Shaping an antibody against an HxlR-type helix-turn-helix protein

How does an antibody grip a surface that water already suits well? This site on an HTH hxlR-type domain-containing protein sets helical serines, asparagines and a lysine beside tyrosines and a proline-rich loop. A binder has to replace the hydrogen bonds that the polar groups lose on burial while also fitting around the rings.

Target sequence: MKNLYNLPCSIAQALNIIGDKWTLLIIRQLMLGYDTYSSIQERLEGIPSNLLSNRLKALEQDGLITAKLYQSHPPRYRYLLTESGRDLSDVFNSIILWGEKNLQKCHKKLTHSDCGHKIELTYYCPKCNKTINREDIVVTDSKHD

Starting antibody Fv: VH: QVQLQESGPGLVKPSETLSLTCTVSGFSVTSYDLHWVRQAPGKGLEWLGVIFYFGNTEYNTPFTSRLTISVDTSKNQFSLKLSSVTAADTAVYYCARRDDGGFDHWGQGTLVTVSS VL: EIVLTQSPDFQSVTPKEKVTITCRASQSVDNELHWYQQKPDQSPKLLIKHASTLESGIPSRFSGSGSGTDFTLTINSLEAEDAATYYCQQGLSTPVTFGQGTKLEIK

Predicted starting complex, target first:
């Protein structure tokens, strides 16, 4: 279930999919390898059964996960992130970086696995073959030729 | 074309088991959360329980010891069994499908009377 | 268990008037509150889902509002066919619960 604001921008449309309290937390459990209803529910203390059922169906309908039957009697499913669902990893990483900088009780950090040093966000333009500053980025309409 | 239809005996003796079947068409019983709801004559709606599309069941607290909900995927049906019935179990019994939070389709209901 | 209390229990109304029915939840149900119409000898019919979303095929004179614990069903310009019992239902958690119902009659 989603609140639809009928807005034209990518952010508004993304929020219609992932903007509720539980949806990103469910996706995080899948990224961490908790891929059954029971394992997700155990990890997300206090999530109501009807709500988790609804969110898993909505995530599948929106193409972020697939459900794989692994037992037929009774039916039991594992949930797998699609490529679209895995692409949200960069959104989670940005949230971690923002929370690391701006929130006091954050214990998660993003580090480079080889050297253990903290990483940062940069913007790269492949046509100019260079890193560009945040200030040099503009949102443009795709319908202008 | 989504339809649900309750079937079963309309009269059940006290202490016996009430057994109902809901036959569905236009969708698979393995694709939606499926519920039983009842309504005693002149009373409001009372939720009995659910079988989730992923096979788990949950029952309303007064019924946890007496109620079983199950699915038969080969017949595209789900069923209710309520053991040890009394006159208080006399009601119209509905099966219903939950989609996007609400019960969007209901059966037409079947009256079950518990009487000697 | 989340208790839903509707008000009023019964209302006699004149056609064309505006009707308001309230539903109060004992704890927050966010927007997971749904409204049903039930006519005599019929099964319930979903009117409004998620507090305010009108179900397909339901006349636009029906509307819903609210979030959290306080919800309202509104019928703008009542018609004779709207005589029925109305139920709110929370779908956030199990056990699923219904309000006690509000019966509307036509004067």
């Amino acid at each position: 279930m989603k609140n639809l604001y009928n807005l034209p921008c990518s952010i508004a449309q993304a929020l219609n999919i992932i903007g509720d309290k539980w949806t990103l937390l469910i996706i995080r459990q899948l990224m961490l390898g908790y891929d059954t209803y029971s394992s997700i529910q155990e990890r997300l203390e206090g999530i109501p059964s009807n709500l988790l059922s609804n969110r898993l169906k909505a995530l599948e309908q929106d193409g972020l996960i697939t459900a794989k039957l692994y037992q037929s009697h009774p039916p039991r499913y594992r949930y797998l992130l699609t490529e679209s669902g895995r692409d949200l990893s960069d959104v989670f990483n940005s949230i971690i970086l923002w929370g690391e900088k701006n929130l006091q009780k954050c214990h998660k950090k993003l580090t480079h696995s080889d050297c253990g040093h903290k990483i940062e966000l940069t913007y790269y333009c492949p046509k100019c073959n260079k890193t560009i500053n945040r200030e040099d980025i503009v949102v443009t309409d795709s319908k202008h030729d | 074309q989504v339809q649900l239809q309750e079937s079963g005996p309309g009269l059940v003796k006290p202490s016996e088991t009430l057994s109902l079947t809901c036959t569905v068409s236009g969708f698979s019983v393995t694709s939606y959360d499926l519920h039983w709801v009842r309504q005693a004559p002149g009373k409001g709606l009372e939720w009995l329980g659910v079988i989730f599309y992923f096979g788990n069941t949950e029952y309303n607290t007064p019924f946890t010891s007496r109620l079983t909900i199950s699915v038969d995927t080969s017949k595209n049906q789900f069923s209710l069994k309520l053991s040890s019935v009394t006159a208080a179990d006399t009601a119209v019994y509905y099966c219903a499908r939950r989609d996007d939070g609400g019960f969007d389709h209901w059966g037409q209901g079947t009256l079950v009377t518990v009487s000697s | 268990e989340i208790v839903l209390t509707q008000s009023p229990d019964f209302q006699s109304v004149t056609p064309k008037e505006k009707v308001t029915i309230t539903c109060r939840a004992s704890q927050s149900v966010d927007n997971e509150l749904h409204w049903y119409q039930q006519k005599p000898d019929q099964s319930p019919k979903l009117l409004i889902k998620h507090a305010s979303t009108l179900e397909s095929g339901i006349p636009s004179r029906f509307s819903g509002s609210g979030s959290g614990t306080d919800f309202t069903l509104t019928i703008n310009s009542l018609e004779a066919e709207d005589a029925a019992t109305y139920y709110c239902q929370q779908g956030l958690s199990t056990p699923v619960t219904f309000g006690q119902g509000t019966k509307l009659e036509i004067k």

None of these antibodies has been made or assayed, so every structure and binding outcome is a prediction. Heavy and light chain residues carry the prefixes H: and L:, and target residues carry none. Numbering runs sequentially along each chain and follows no antibody scheme.

In the starting model, CDR-H2 supplies much of the interface. H:F52 lies against target S49, N50 and S53, H:Y53 against K57 and Y77, and H:F54 against Y37 and S53. Hydrogen bonds surround these rings, including H:D33 to S53, H:E58 to S49 and H:R98 to N54. The light chain meets P48 and the target's N-terminus. Each round mutates the baseline, the best design so far, and is compared with it.

Round 1. What happens when H:F54T and H:N56W shrink one CDR-H2 side chain and enlarge another?

Prediction: The variant scores below the baseline. H:F54 ordinarily covers target Y37 and S53, while H:N56 hydrogen-bonds to R76. Threonine offers less packing surface and tryptophan may crowd the loop, but the variant has no reliable modelled pose to test either idea.

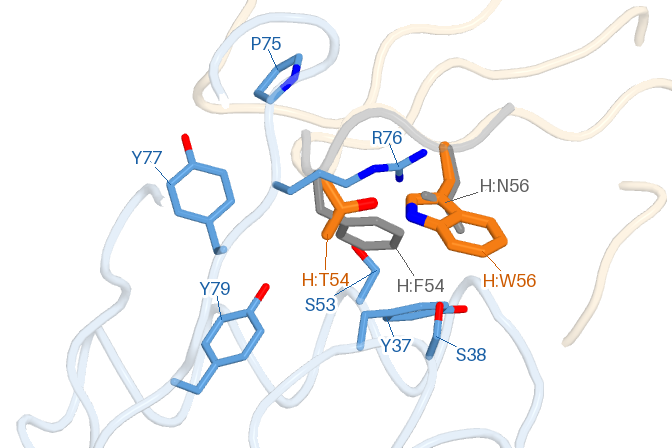
H:F54T and H:N56W on the baseline pose near target Y37, S53 and R76, with old side chains gray, new ones orange and target residues blue. The close-ups each come from a single predicted structure, whose polar contacts are dashed; the text goes by what most predictions agree on, which may be fewer bonds.

Round 2. How does the antibody fare with H:S31G in CDR-H1 and L:G91H in CDR-L3?

Prediction: The pair is expected to hurt. H:S31 bonds to target K57 through its backbone, and L:G91 only grazes N50. Glycine could keep that bond yet loosen the loop, while histidine may need more room than is available. The new contacts are uncertain.

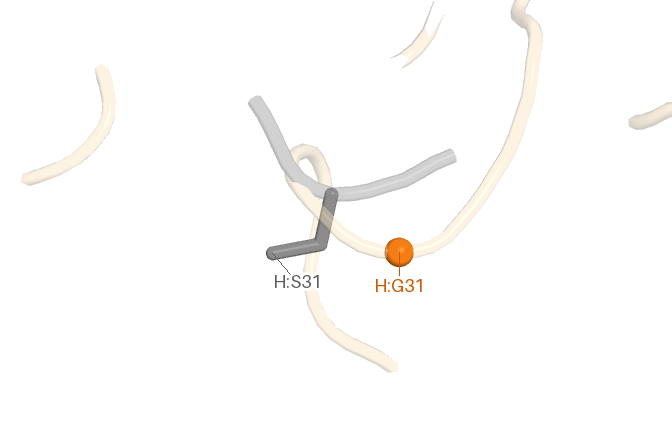
H:S31G, with no target residue near enough to be drawn.

Round 3. What about placing aromatic side chains near the target's N-terminus with H:D100W and L:H50Y?

Prediction: Predicted affinity decreases. Both original residues make only glancing contact with target M1, so lost contacts do not readily explain the result. The larger rings may be hard to accommodate, though neither can be placed with confidence.

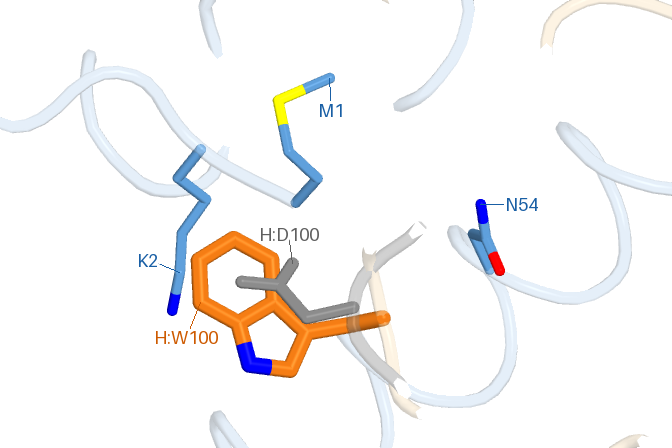
H:D100W on the baseline pose, with target M1, K2 and N54.

Round 4. Taken alone, what does H:F54L do?

Prediction: It is predicted to be deleterious. The phenylalanine rests on target Y37 and S53, with its backbone bonded to R76. Leucine is also hydrophobic, but branched where the ring is flat. Its placement is unresolved, yet this single mutation suggests that hydrophobicity alone is not enough here.

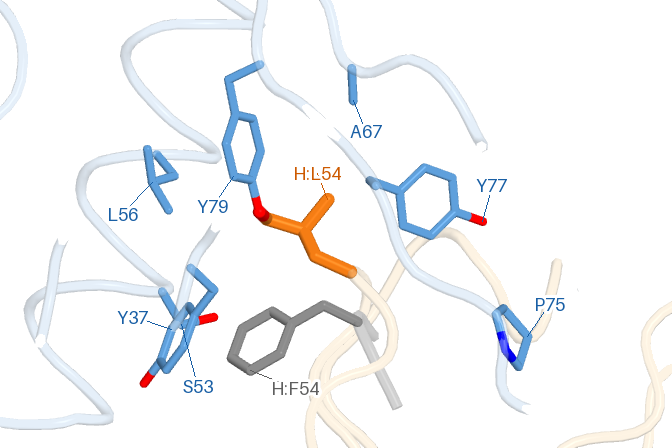
H:F54L among target Y37, S53, Y77 and Y79.

Round 5. What follows from H:G55S in CDR-H2 together with L:T94N in CDR-L3?

Prediction: Predicted affinity increases, and both mutations enter the baseline. H:G55 had a backbone hydrogen bond with target P75. Serine still bonds to that proline's backbone and adds packing against P74 and P75. Where L:T94 scarcely reached N50, asparagine bonds to both S49 and N50, its amide able to donate and accept. These gains apparently outweigh the loss of the H:R98 bond to N54 and of L:S93 packing against P48, although neither mutation can take sole credit.

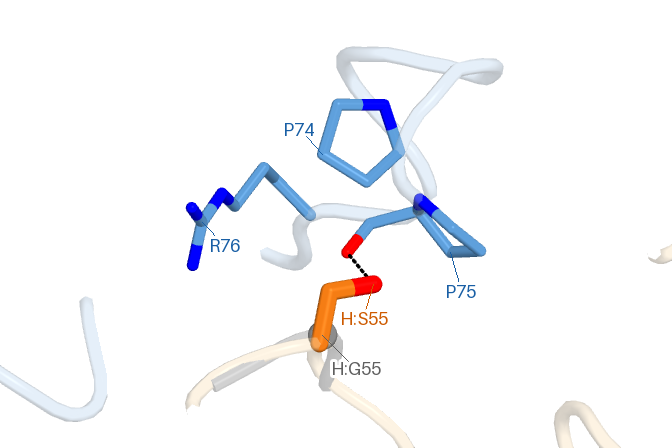
H:G55S beside target P74, P75 and R76.

Round 6. How does this baseline respond to H:Y32W and L:S52Q?

Prediction: The variant scores far below it. H:Y32 merely brushes target K57, and L:S52 has no lasting target contact. With no dependable pose for the variant, the contacts leave the drop unexplained. One possibility is that tryptophan disturbs the neighboring antibody loops.

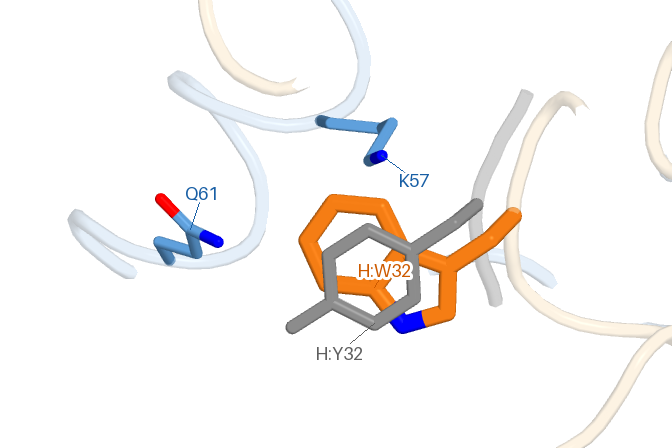
H:Y32W on the baseline pose, near target K57 and Q61.

Round 7. What is the effect of H:Y53E combined with L:T53W?

Prediction: The pair is expected to hurt badly. H:Y53 packs against target K57 and Y77 and hydrogen-bonds to Y79, while L:T53 touches K2. Glutamate could in principle pair with K57, but it gives up a ring that combines packing with a polar tip. The new arrangement is uncertain, and the added tryptophan may share the blame.

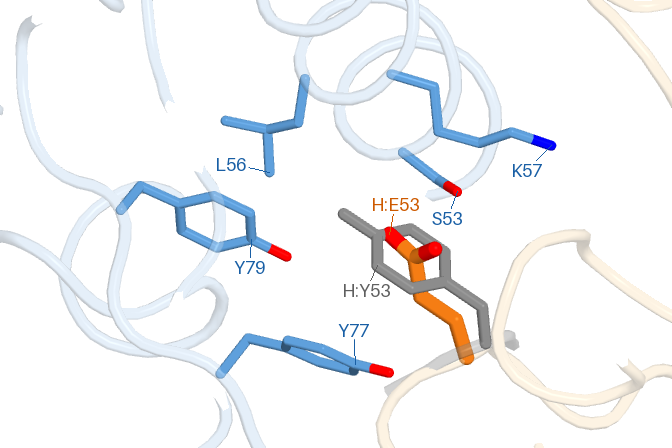
H:Y53E on the baseline pose, with target K57, Y77 and Y79.

Round 8. What if H:R98Q and H:G101D make CDR-H3 more negative?

Prediction: The change is predicted to be neutral, and the baseline stays. H:R98 packs against and bonds to target N50, whereas glutamine only skims N50 and N54. L:N94 also loses its bond to S49. In return, H:D101 bonds to N54, which glycine hardly reached. Gains and losses along this polar helix seem to cancel.

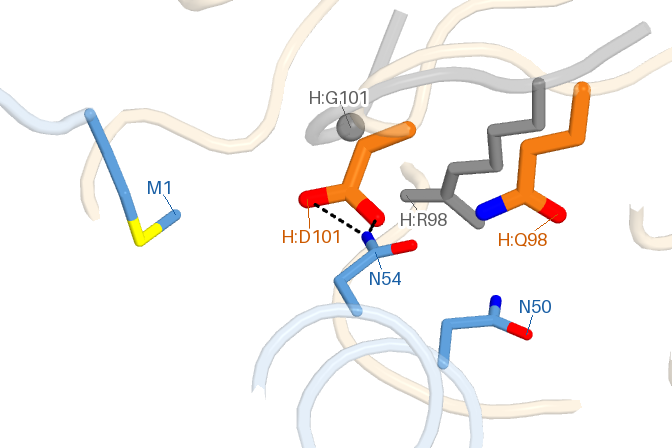
H:R98Q and H:G101D with target M1, N50 and N54.

Round 9. Where do H:E58N and L:S52Y leave the design?

Prediction: Predicted affinity decreases sharply. H:E58 hydrogen-bonds to target S49, while L:S52 has no regular partner on the target. Asparagine is shorter than glutamate and uncharged, so it may fall short of the serine hydroxyl. No trustworthy pose confirms this, and the tyrosine could also contribute.

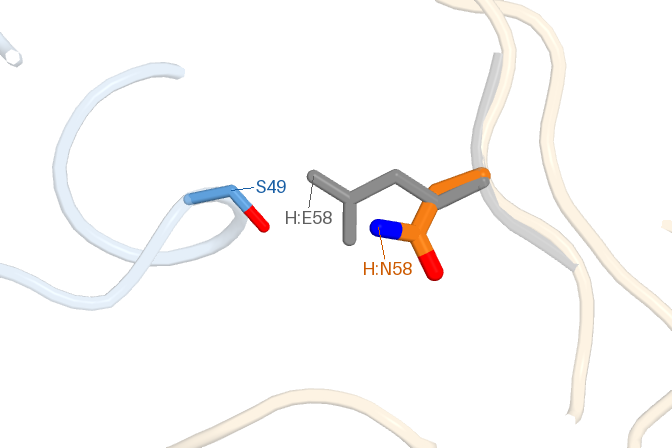
H:E58N on the baseline pose, beside target S49.

Round 10. And what of a longer side chain there, H:E58R, paired with L:G91A?

Prediction: This variant also scores far below the baseline. Arginine has reach, but cannot accept a hydrogen bond from target S49 as glutamate can. Alanine adds a methyl group where L:G91 lightly meets N50. The new contacts are unknown, but rounds 9 and 10 both fit a preference for glutamate at H:58, without isolating it.

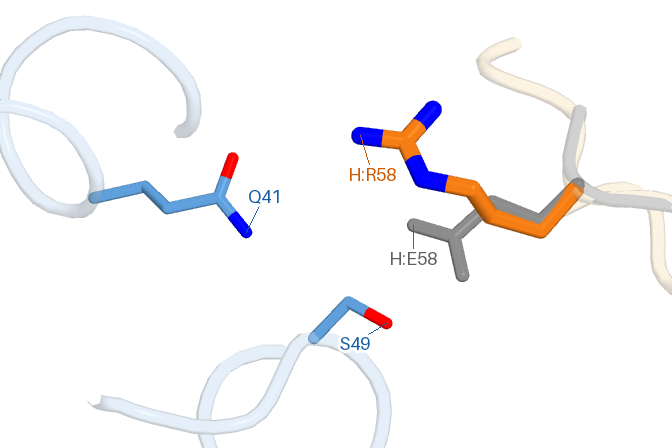
H:E58R on the baseline pose, near target Q41 and S49.

Round 11. What does the single mutation H:N56H bring?

Prediction: It is predicted to be beneficial and joins the baseline. The asparagine's hydrogen bond to target R76 gives way to faint histidine contacts with Y37 and R76, and the backbone of L:G91 gains a bond to N50. The local contacts alone do not explain the gain. Perhaps the compact polar ring lets the whole interface settle a little differently.

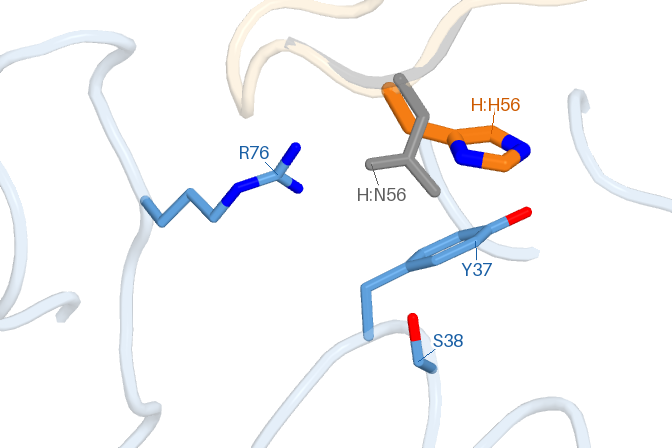
H:N56H with target Y37, S38 and R76.

Round 12. How does a small polar side chain do in the middle of CDR-H2, with H:F54S?

Prediction: It is predicted to be strongly deleterious. In this baseline H:F54 spans target Y37, S53 and Y77, and serine keeps only Y37. H:Y53 also loses Y77 and its bond to Y79, and H:S55 leaves P74. New contacts appear, including H:Y53 against L56, an H:S55 backbone bond to R76 and a salt bridge from H:D99 to K57, but evidently do not compensate. The ring seems to position its neighbors as well as providing its own packing.

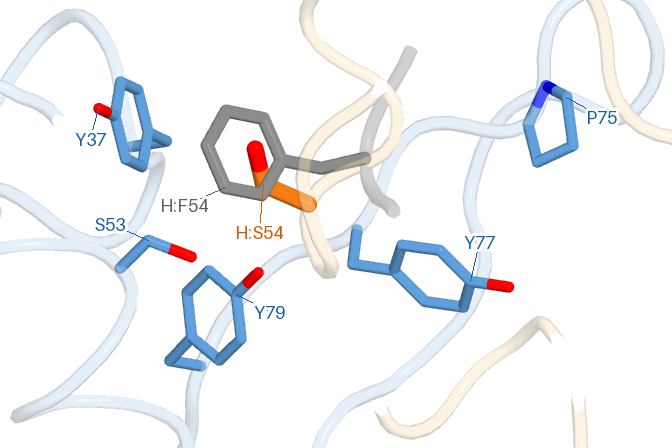
H:F54S among target Y37, S53, P75, Y77 and Y79.

Round 13. What comes of combining H:F52L with H:R98Q?

Prediction: Predicted affinity decreases steeply. H:F52 covers target S49 and S53, and H:R98 now bonds to both N50 and N54. The variant cannot be positioned reliably. H:R98Q was part of a neutral pair in round 8, which casts suspicion on the lost ring, but H:G101D may have compensated then and is absent here.

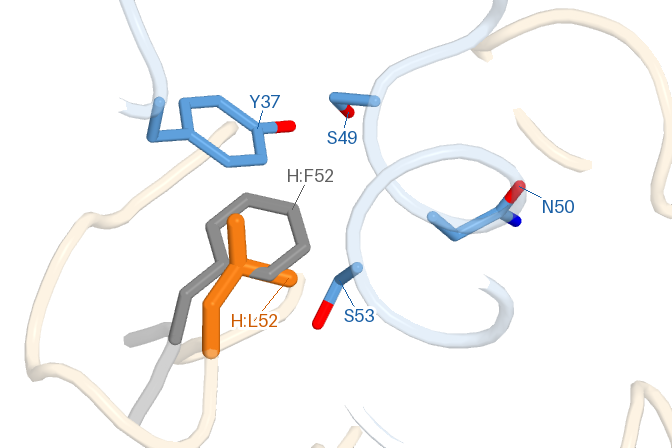
H:F52L near target Y37, S49, N50 and S53.

Round 14. How does H:F54L behave in the current baseline, alongside H:D100E?

Prediction: The pair is expected to hurt greatly. H:D100 has only marginal contact with target N54, whereas H:F54 lies against Y37, S53 and Y77. The resulting pose is unclear, but leucine alone scored lower in round 4, so removing the ring probably accounts for at least part of the drop.

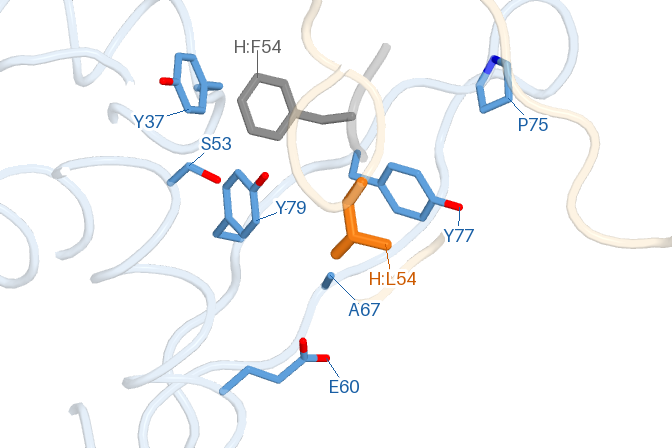
H:F54L with target Y37, S53, Y77 and Y79.

Round 15. What happens when L:S93E and L:V96S make CDR-L3 more polar?

Prediction: The variant scores above the baseline and replaces it. L:S93 just brushes target P48, as L:V96 does N50, and neither replacement holds a consistent target contact. Direct contacts therefore do not account for the gain. An effect on loop shape or solvation is possible, from either mutation or both.

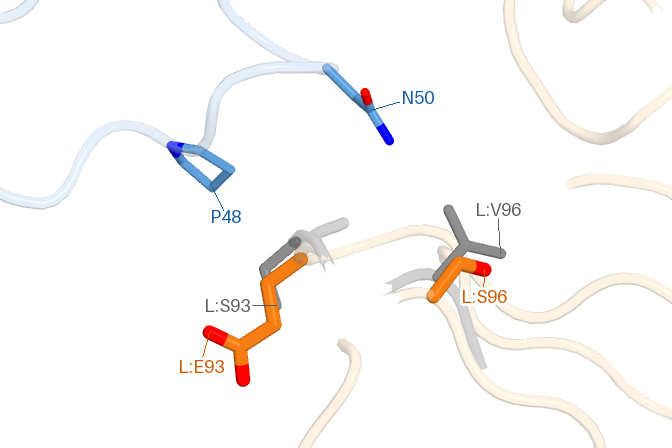
L:S93E and L:V96S near target P48 and N50.

Round 16. What results when H:F52L removes a ring from CDR-H2 and H:D100F adds one to CDR-H3?

Prediction: The combination scores far below the baseline. H:F52 lies across target S49, N50 and S53, and the backbone of H:D100 now bonds to N54. Leucine may cover the helix less well, and phenylalanine may shift CDR-H3, though no firm pose shows either. Both variants containing H:F52L fare poorly, but each has a second mutation.

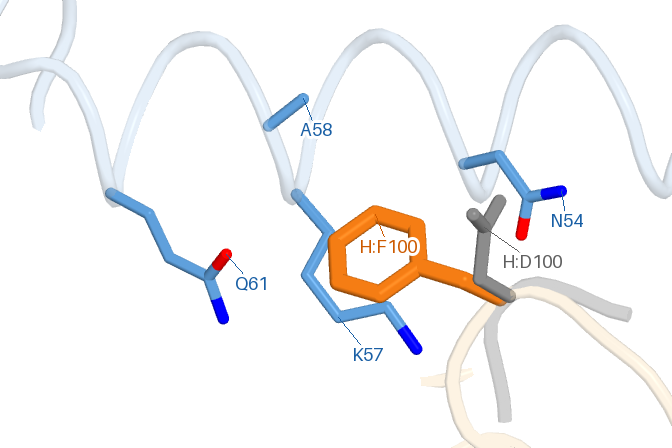
H:D100F with target N54, K57, A58 and Q61.

The best design overall is the baseline from round 15, carrying H:G55S, H:N56H, L:S93E, L:T94N and L:V96S. It scores far above the start in predicted binding, and its interface is modelled with moderate confidence.

Final sequence: VH: QVQLQESGPGLVKPSETLSLTCTVSGFSVTSYDLHWVRQAPGKGLEWLGVIFYFSHTEYNTPFTSRLTISVDTSKNQFSLKLSSVTAADTAVYYCARRDDGGFDHWGQGTLVTVSS VL: EIVLTQSPDFQSVTPKEKVTITCRASQSVDNELHWYQQKPDQSPKLLIKHASTLESGIPSRFSGSGSGTDFTLTINSLEAEDAATYYCQQGLENPSTFGQGTKLEIK

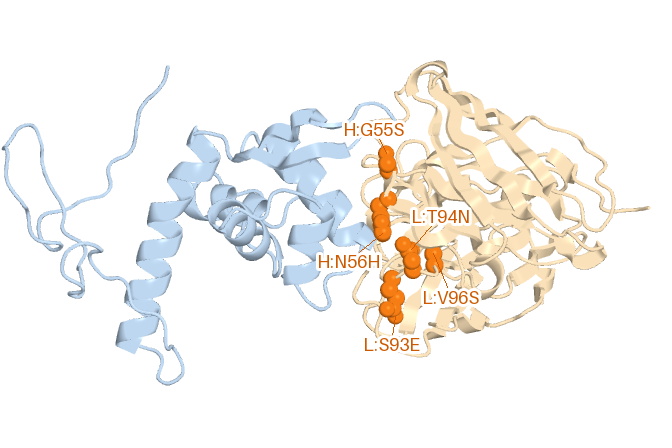
The final complex, with the target pale blue, the antibody pale orange and side chains that differ from the start as orange spheres.

What, then, does this target want from a binder? The predictions favor an aromatic core in CDR-H2: H:F52 across target S49, N50 and S53, H:Y53 against K57 and Y77 with a bond to Y79, and H:F54 among Y37, S53 and Y77. The evidence is firmest for H:F54, where single mutations isolate the ring's value. Beside this core, the favored design has a small serine at H:55 against P74 and P75, and a histidine at H:56 that rests on Y37 in the final model.

Around the rings, the predictions favor hydrogen-bonding partners for the polar helix: H:E58 for S49, L:N94 for N50, H:R98 for N50 and N54, and the H:D100 backbone for N54. H:D33, never varied here, bonds to S53 and forms a salt bridge with K57. Polar residues at L:93 and L:96 are favored as a pair, despite lacking steady target contacts.

The predictions argue against shrinking the core rings, even to leucine, and against replacing the glutamate at H:58. Every variant that introduces tryptophan, tyrosine or phenylalanine around the core also scores lower, although those mutations always come in pairs, so the caution applies to the combinations more firmly than to any one position.